A tryptophan sits in a loop of bacterial ribonuclease H, offering its broad indole ring to any protein that docks beside it. Asparagines, prolines, leucines and a few basic residues make up much of the surrounding site. Our starting binder is a 92-residue miniprotein that meets this surface with three strands and a pair of helices.

Target sequence: MVRGCFDGASRGNPGEACAGAFLEDQDGKVLWECSQYLGVRTNNEAEYEALLRLLEEARRRGVAELEVCGDSRLVVCQVNRQWKINLPHLRELASRAWELMEGMKVTLRWVPREQNARADALSNRALDERKRG

Starting binder: DEEFIKIFNEFQEIVKKEFPDVNYNLDFYLPYRIIYAGFEVKDEKTLERAIDLYKRMYKFLKGKGILLISPIEGEEWEKKFDKIVKEFKKSQ

Co-folded model of the target and the binder:
Amino acid sequence: MVRGCFDGASRGNPGEACAGAFLEDQDGKVLWECSQYLGVRTNNEAEYEALLRLLEEARRRGVAELEVCGDSRLVVCQVNRQWKINLPHLRELASRAWELMEGMKVTLRWVPREQNARADALSNRALDERKRG
Amino acid sequence: DEEFIKIFNEFQEIVKKEFPDVNYNLDFYLPYRIIYAGFEVKDEKTLERAIDLYKRMYKFLKGKGILLISPIEGEEWEKKFDKIVKEFKKSQ
């Protein structure tokens, strides 16, 4: 089973934002990583964009079954249809996620921030590199 | 829309100061000038604090934007919040 984690980071809300994500196989071998600057976004937008990039890559690879973890309770609960989505732009992002999940069995779970360190490092890497540039 | 973003940033500071012990999620939507705050409500005291914030910000934001405050979990908390806010708006 392929497994992945995502994290969105921003410096301010809204602020300079980046997406971090990765995929790994069942043995923990990293299959793919993403560290991408997003421009100025809200915290929630950054989290959603990180999830979308993970789902896009899993779909491109033909992954049939995927376990996904993230530390955004809002994104996890909204995509799992446990919370209603009040903001139109988040509704659009969730719809894109649902579309990408079609034909793929996705288990999306929340984890505490401390258990999402790799994705967090990827999101912060792009922000740190941009500021130093 | 720099004015709206400044208002949102000010709102964020108010929430950070007044709700240091509560998990919350803050967001906005520029096309409709919506400011959103979701609060993890676990008791009546936190609900009352969220209602108080709503009432204070409602008047401040009139003509400048729309305020949405919602309990993140708990349909019963959401119903209580909505009922009280609806009555408040009628009295305005």

Every structure here is predicted, and every effect comes from a computed assessment of the interface, not from a measurement. Each variant is built on the running best, which at first is the starting binder, and all mutations are in the binder.

## Variant 1: Positions 8, 27, 28 and 72

Problem: The binder's Phe8 touches target Asn13, and its Asp27 hydrogen-bonds to target Asn44 while resting on Leu87. Its Phe28 covers target Pro14 and Thr42, and its Ile72 meets target Trp83. If we make Phe8→Asn, Asp27→His, Phe28→Tyr and Ile72→Trp, do we lose predicted affinity?

Solution: Yes, predicted affinity falls sharply, and no reliable binding pose emerges. With four contact residues changed together, we cannot single one out.

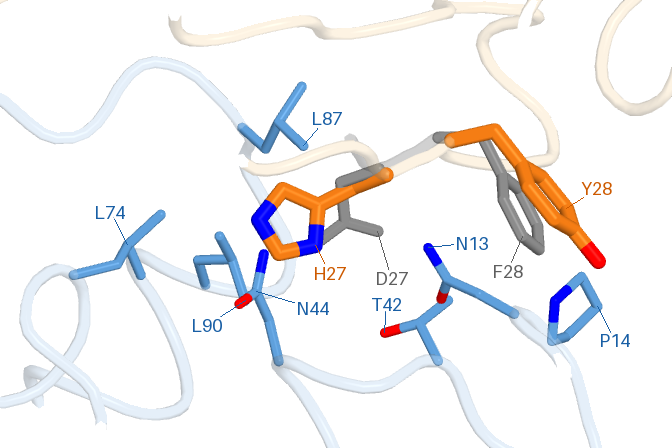
Asp27→His and Phe28→Tyr overlaid on the earlier pose, with old side chains gray, new ones orange, and target residues, including Pro14, Thr42, Asn44 and Leu87, blue. In every panel, a dashed line is a polar contact in that particular model; a bond that most other predictions lack is treated as absent in the text.

## Variant 2: Leucine at position 28

Problem: Phe28, on the binder's first strand, lies against target Pro14 and Thr42. Compare the Phe28→Leu variant with the running best: which is predicted to bind more tightly?

Solution: Neither; they look about equivalent, and Phe28 stays. Leucine keeps the Pro14 contact but gives up Thr42, while binder Tyr29 picks up target Leu87. A smaller hydrophobic side chain seems adequate here.

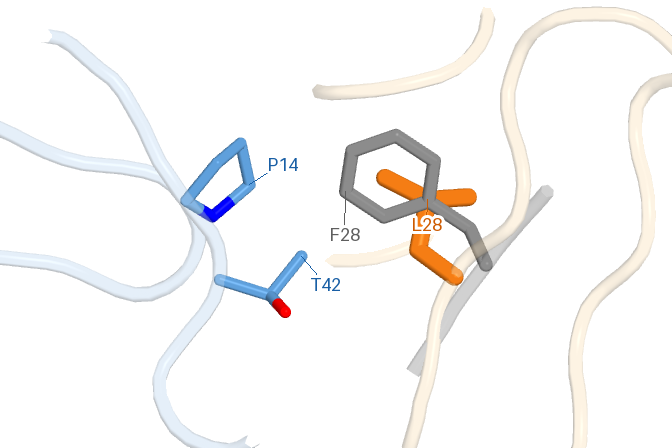
Phe28→Leu beside target Pro14 and Thr42.

## Variant 3: Positions 8, 36, 73 and 78

Problem: Binder Phe8 touches target Asn13, and binder Tyr36 lies on target Asn86 and Leu87. The binder's Glu73 meets target Trp83, and its Glu78 forms a salt bridge with target Lys84. Would Phe8→His, Tyr36→Ile, Glu73→Arg and Glu78→Asn likely compromise the binder's hold?

Solution: Yes, the predicted hold is far weaker, with no clear docking arrangement. Removing two acids and adding an arginine near a target lysine may be unfavorable, but the two aromatic replacements could matter as much.

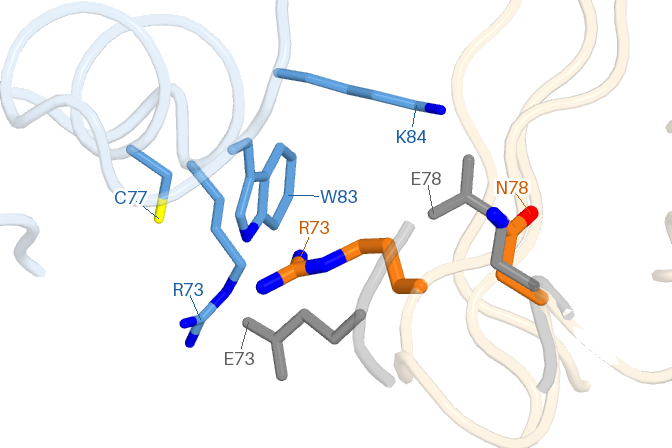
Glu73→Arg and Glu78→Asn overlaid on the earlier pose, near target Arg73, Trp83 and Lys84.

## Variant 4: Leucine at position 27

Problem: Binder Asp27 hydrogen-bonds to target Asn44 and nestles against both it and Leu87. Assume Asp27→Leu were introduced. Is binding predicted to drop?

Solution: Yes, it is predicted to drop steeply, and the binder's placement becomes uncertain. Leucine has roughly the shape of aspartate, but its side chain cannot accept a hydrogen bond, which suggests that the polar link to Asn44 matters.

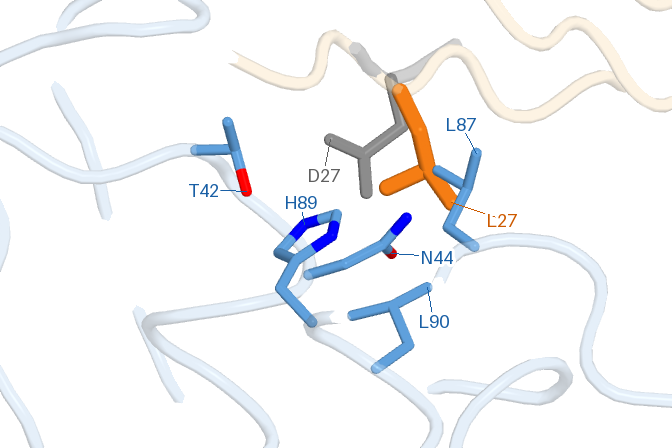
Asp27→Leu overlaid on the earlier pose, near target Thr42, Asn44, Leu87 and His89.

## Variant 5: Arginine at position 8

Problem: Phe8 reaches from the binder's first helix to target Asn13. Hypothetically, would Phe8→Arg make this binder worse or better at binding?

Solution: Much worse, by prediction, and without a dependable pose. The phenyl ring probably gives the target loop a firm, nonpolar surface that a flexible, charged chain cannot supply.

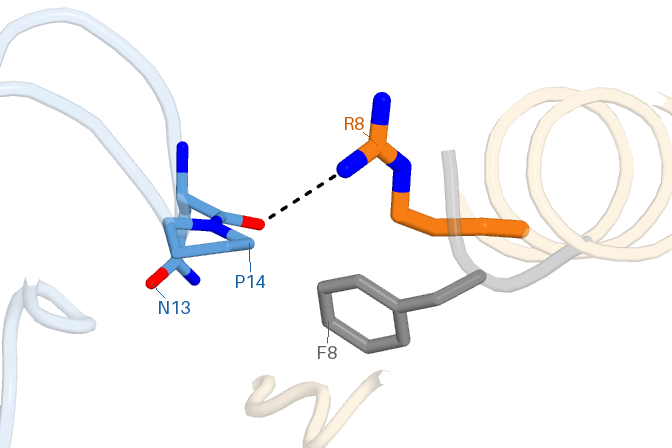
Phe8→Arg beside target Asn13 and Pro14.

## Variant 6: Positions 8, 68, 72 and 73

Problem: Binder Phe8 and Leu68 touch target Asn13 and Asn86 respectively, while binder Ile72 and Glu73 both meet target Trp83. If we make Phe8→Asp, Leu68→Val, Ile72→Phe and Glu73→Lys, do we lose predicted affinity?

Solution: Yes, computed affinity falls a long way, and the complex is poorly defined. A charge at position 8 is again a suspect, though this variant does not isolate it.

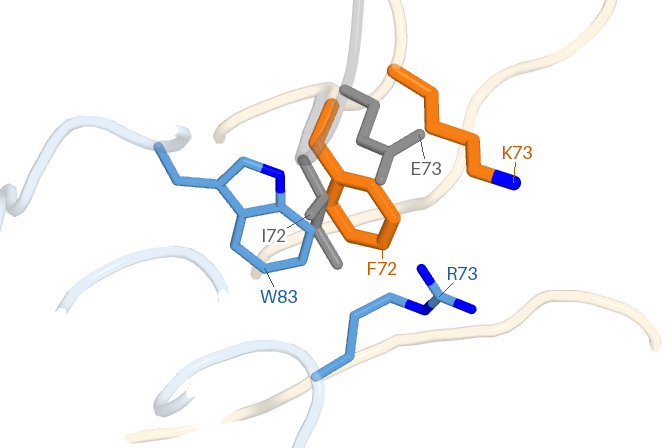
Ile72→Phe and Glu73→Lys overlaid on the earlier pose, near target Arg73 and Trp83.

## Variant 7: Alanine at position 5

Problem: Ile5, in the binder's first helix, leans on target Pro14. Between the Ile5→Ala variant and the running best, which is expected to bind more tightly?

Solution: The running best is, and the variant cannot be placed with any certainty. Alanine removes hydrophobic bulk that may support the Pro14 contact or the seating of the binder's own helix.

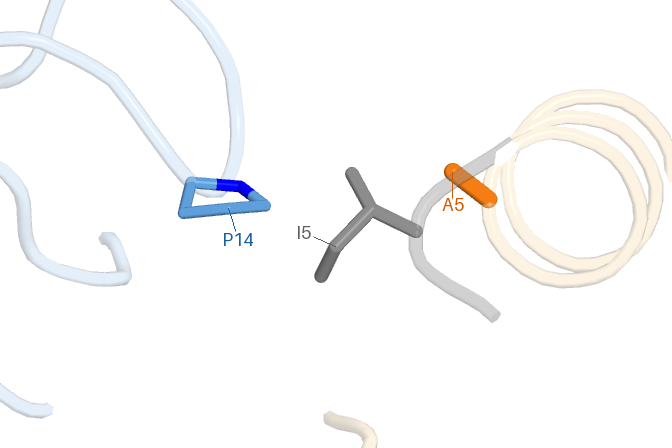
Ile5→Ala beside target Pro14.

## Variant 8: Aspartate at position 29

Problem: Tyr29, on the binder's first strand, rests against target Pro88 and His89. Would Tyr29→Asp likely compromise the binder's hold?

Solution: Unlikely; the predicted hold tightens greatly, and this becomes the running best. Asp29 touches target Leu87, Pro88 and His89 and hydrogen-bonds to the His89 backbone. That residue lies at the start of a helix, where free backbone NH groups tend to welcome a carboxylate, which may explain the gain.

The neighbors adjust too. Binder Asp27 and the Phe28 backbone gain hydrogen bonds to target His89, binder Tyr32 reaches target Pro88, and binder Ile5 leaves target Pro14.

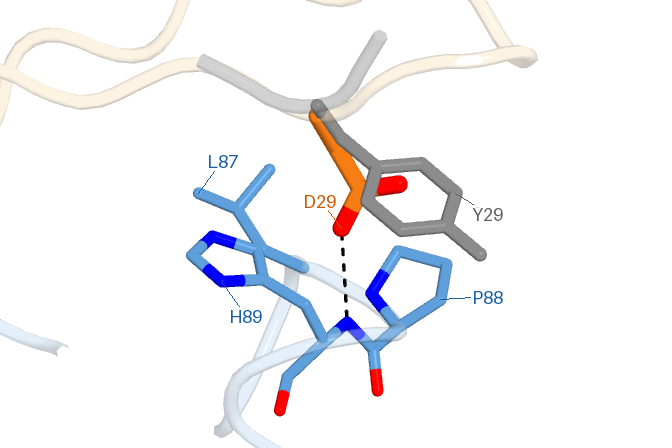
Tyr29→Asp beside target Leu87, Pro88 and His89.

## Variant 9: Aspartate at position 73

Problem: In the new running best, the binder's loop residue Glu73 forms a salt bridge with the target's Arg73. Suppose we introduce Glu73→Asp. Is binding predicted to drop?

Solution: Yes, it is predicted to drop heavily. Asp73 still makes the salt bridge, so the contacts do not explain the loss. Perhaps the shorter side chain reaches its partner only by straining the loop.

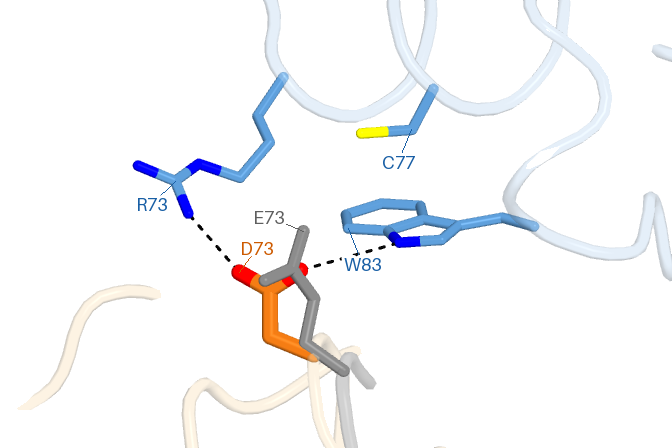
Glu73→Asp near target Arg73, Cys77 and Trp83.

## Variant 10: Isoleucine at position 38

Problem: Gly38, on the binder's second strand, has no lasting contact with the target. Would Gly38→Ile make predicted binding worse or better?

Solution: Worse, so the running best keeps glycine. Ile38 reaches target Trp83, and binder Tyr36 now touches and hydrogen-bonds to target Asn86, while binder Asp29 loses target Leu87. These mostly attractive changes offer no clear reason for the decline.

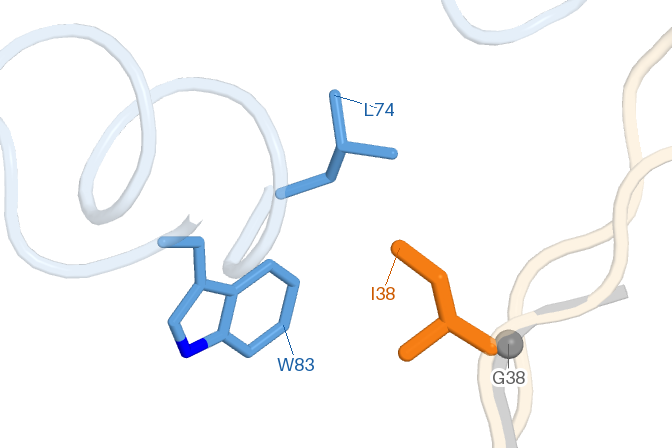
Gly38→Ile near target Leu74 and Trp83.

## Variant 11: Positions 8, 29, 32 and 78

Problem: Binder Phe8 now touches target Asn13 and Pro14, and binder Asp29 engages target Leu87 through His89. The binder's Tyr32 meets target Pro88, and its Glu78 pairs with target Lys84. If we make Phe8→His, Asp29→Gly, Tyr32→Trp and Glu78→Ser, do we lose predicted affinity?

Solution: Yes, predicted affinity plunges, leaving no trustworthy pose. The loss of the phenyl ring or of either carboxylate could contribute, as could the added bulk at position 32.

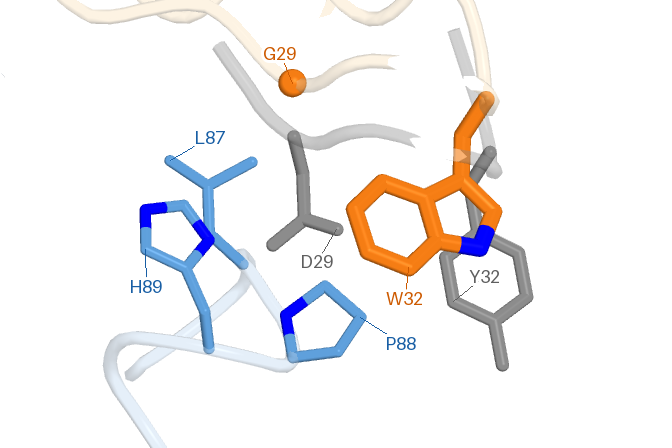
Asp29→Gly and Tyr32→Trp beside target Leu87, Pro88 and His89.

## Variant 12: Positions 25, 29, 72 and 73

Problem: Binder Asn25 hydrogen-bonds to target Asn44 and touches Leu74, and binder Asp29 bonds to the target's His89 backbone. Binder Ile72 and Glu73 meet target Trp83 and Arg73 respectively. Which is predicted to bind more tightly, the running best or a variant with Asn25→Val, Asp29→Glu, Ile72→Phe and Glu73→Asp?

Solution: The running best, by a wide margin; the variant finds no convincing docked position. Glu73→Asp was very costly alone and could account for this, so we learn little about the other three.

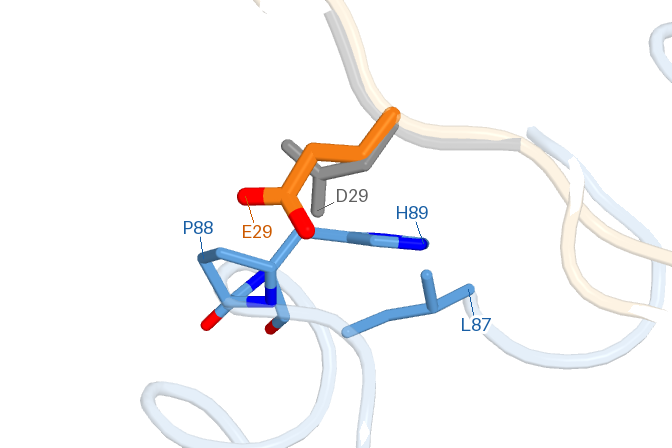
Asp29→Glu overlaid on the earlier pose, beside target Leu87, Pro88 and His89.

## Variant 13: Positions 8, 12, 28 and 36

Problem: Binder Phe8 lies on target Asn13 and Pro14, and binder Gln12 hydrogen-bonds to that asparagine's backbone and side chain. The binder's Phe28 contacts target Pro14, Thr42 and His89, and its Tyr36 touches target Leu87. Would Phe8→Leu, Gln12→Glu, Phe28→Trp and Tyr36→Phe likely compromise the hold?

Solution: Yes, the modelled hold weakens severely, and the pose is unresolved. The swaps look conservative, but three surround the same target loop. Glutamate lacks glutamine's hydrogen-bond donor and tryptophan may crowd the site, though neither effect is isolated.

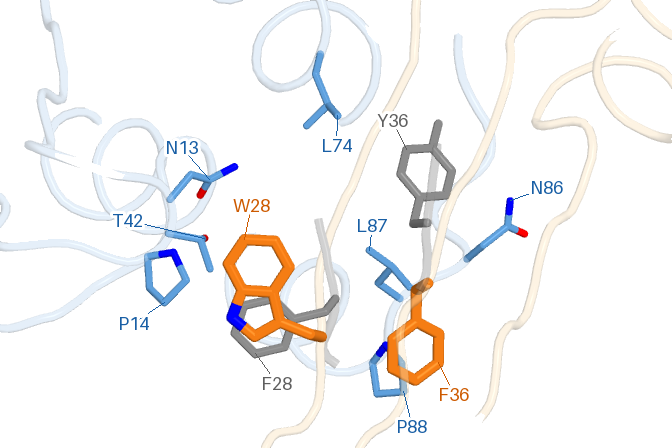
Phe28→Trp and Tyr36→Phe near target Pro14, Thr42, Asn86 and Leu87.

## Variant 14: Leucine at position 5

Problem: Binder Ile5 no longer touches the target consistently. Assume Ile5→Leu were introduced. Is binding predicted to drop?

Solution: No, it is predicted to stay about level, and Ile5 is retained. Leucine makes no regular target contact either. Unlike alanine, it probably keeps enough bulk to support the helix.

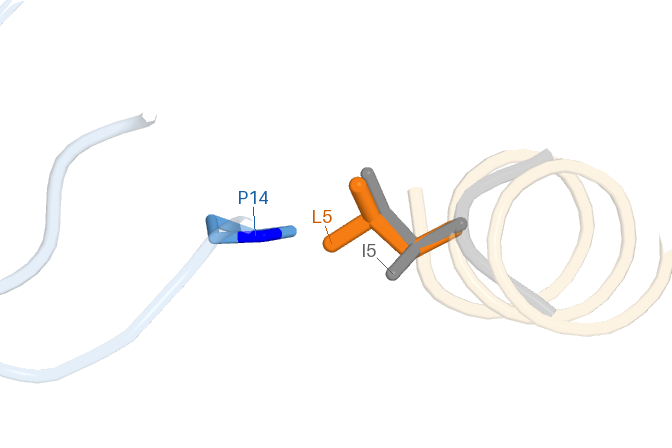
Ile5→Leu with target Pro14.

## Variant 15: Positions 7, 9, 29 and 38

Problem: Binder Ile7 and Gly38 have no persistent target contacts, and binder Asn9 only grazes target Asn13 and Pro14. Binder Asp29 engages target Leu87, Pro88 and His89. Hypothetically, would Ile7→Leu, Asn9→Gln, Asp29→Tyr and Gly38→Ile make binding worse or better?

Solution: Better, by prediction, and all four are carried forward. The longer Gln9 hydrogen-bonds to the target's Asn13 backbone, Ile38 meets target Trp83, and the restored Tyr29 touches target Pro88, while Leu7 stays out of the interface. Binder Tyr36 gains a contact and hydrogen bond with target Asn86, and binder Glu40 forms a salt bridge with target Arg73. Binder Asp27 loses its packing against target Thr42 and Asn44 and its bond to His89.

Notice that Gly38→Ile hurt on its own, and that Asp29→Tyr undoes an earlier gain. The Gln9 bond may compensate, or the mutations may jointly favor a slightly different fit, but none can take sole credit.

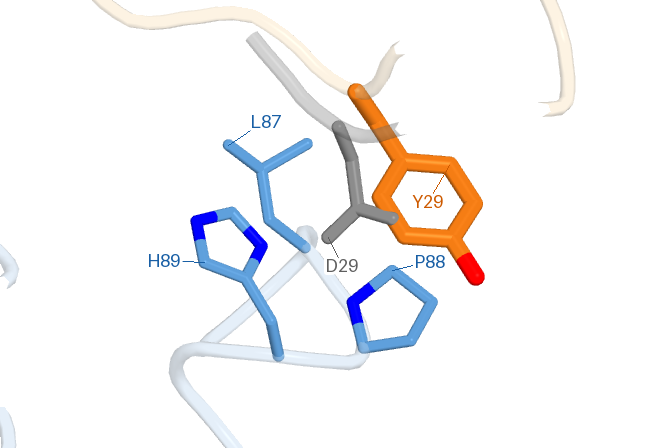
Asp29→Tyr beside target Leu87, Pro88 and His89.

## Variant 16: Glutamate at position 26

Problem: Leu26, on the binder's first strand, makes a backbone hydrogen bond to target Asn13. If we make Leu26→Glu, do we lose predicted affinity?

Solution: Yes, predicted affinity falls sharply. Glu26 only brushes target Asn13 and Asn44, and binder Gln9 and Gln12 also lose their bonds to Asn13. Although leucine bonds through its backbone, its side chain probably keeps the strand and helix positioned around that residue.

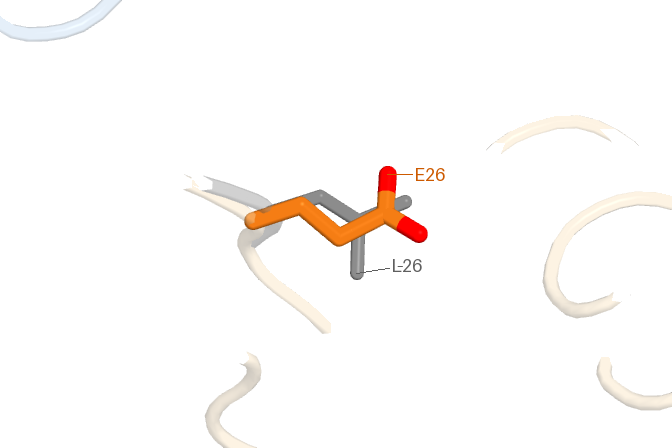
Leu26→Glu, with no target residue near enough to be drawn.

## What this target wants

The best design overall is variant 15, predicted to bind far better than the starting binder. Because position 29 returns to tyrosine, its net mutations are Ile7→Leu, Asn9→Gln and Gly38→Ile.

Final binder: DEEFIKLFQEFQEIVKKEFPDVNYNLDFYLPYRIIYAIFEVKDEKTLERAIDLYKRMYKFLKGKGILLISPIEGEEWEKKFDKIVKEFKKSQ

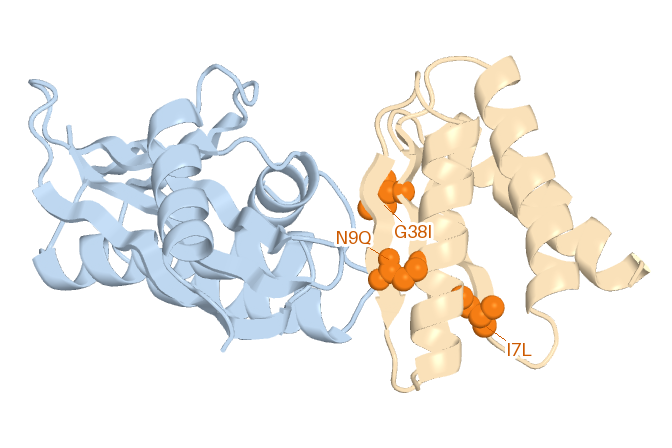
The final complex, with the target pale blue, the binder pale orange, and side chains that differ from the start as orange spheres.

The predictions favor a binder that surrounds target Asn13 and Pro14 with both hydrogen bonds and nonpolar surface. On the binder, that means phenylalanine at 8, glutamines at 9 and 12, leucine at 26, and phenylalanine or leucine at 28, with a bulky aliphatic residue nearby at 5. Target Asn44 takes short polar partners, the binder's Asn25 and Asp27.

Across the site, the favored design sets Ile38 and Ile72 against target Trp83, and Tyr36 against target Asn86 and Leu87. Its Glu40 and Glu73 pair with target Arg73, and its Glu78 with target Lys84. Two binder choices depend on context: aspartate at 29 helps greatly alone yet is absent from the best design, and isoleucine at 38 is favored only in combination.

The predictions argue against putting a charge at binder position 8 or 26, making 27 hydrophobic, trimming 5 to alanine, or shortening the glutamate at 73, even when its salt bridge survives.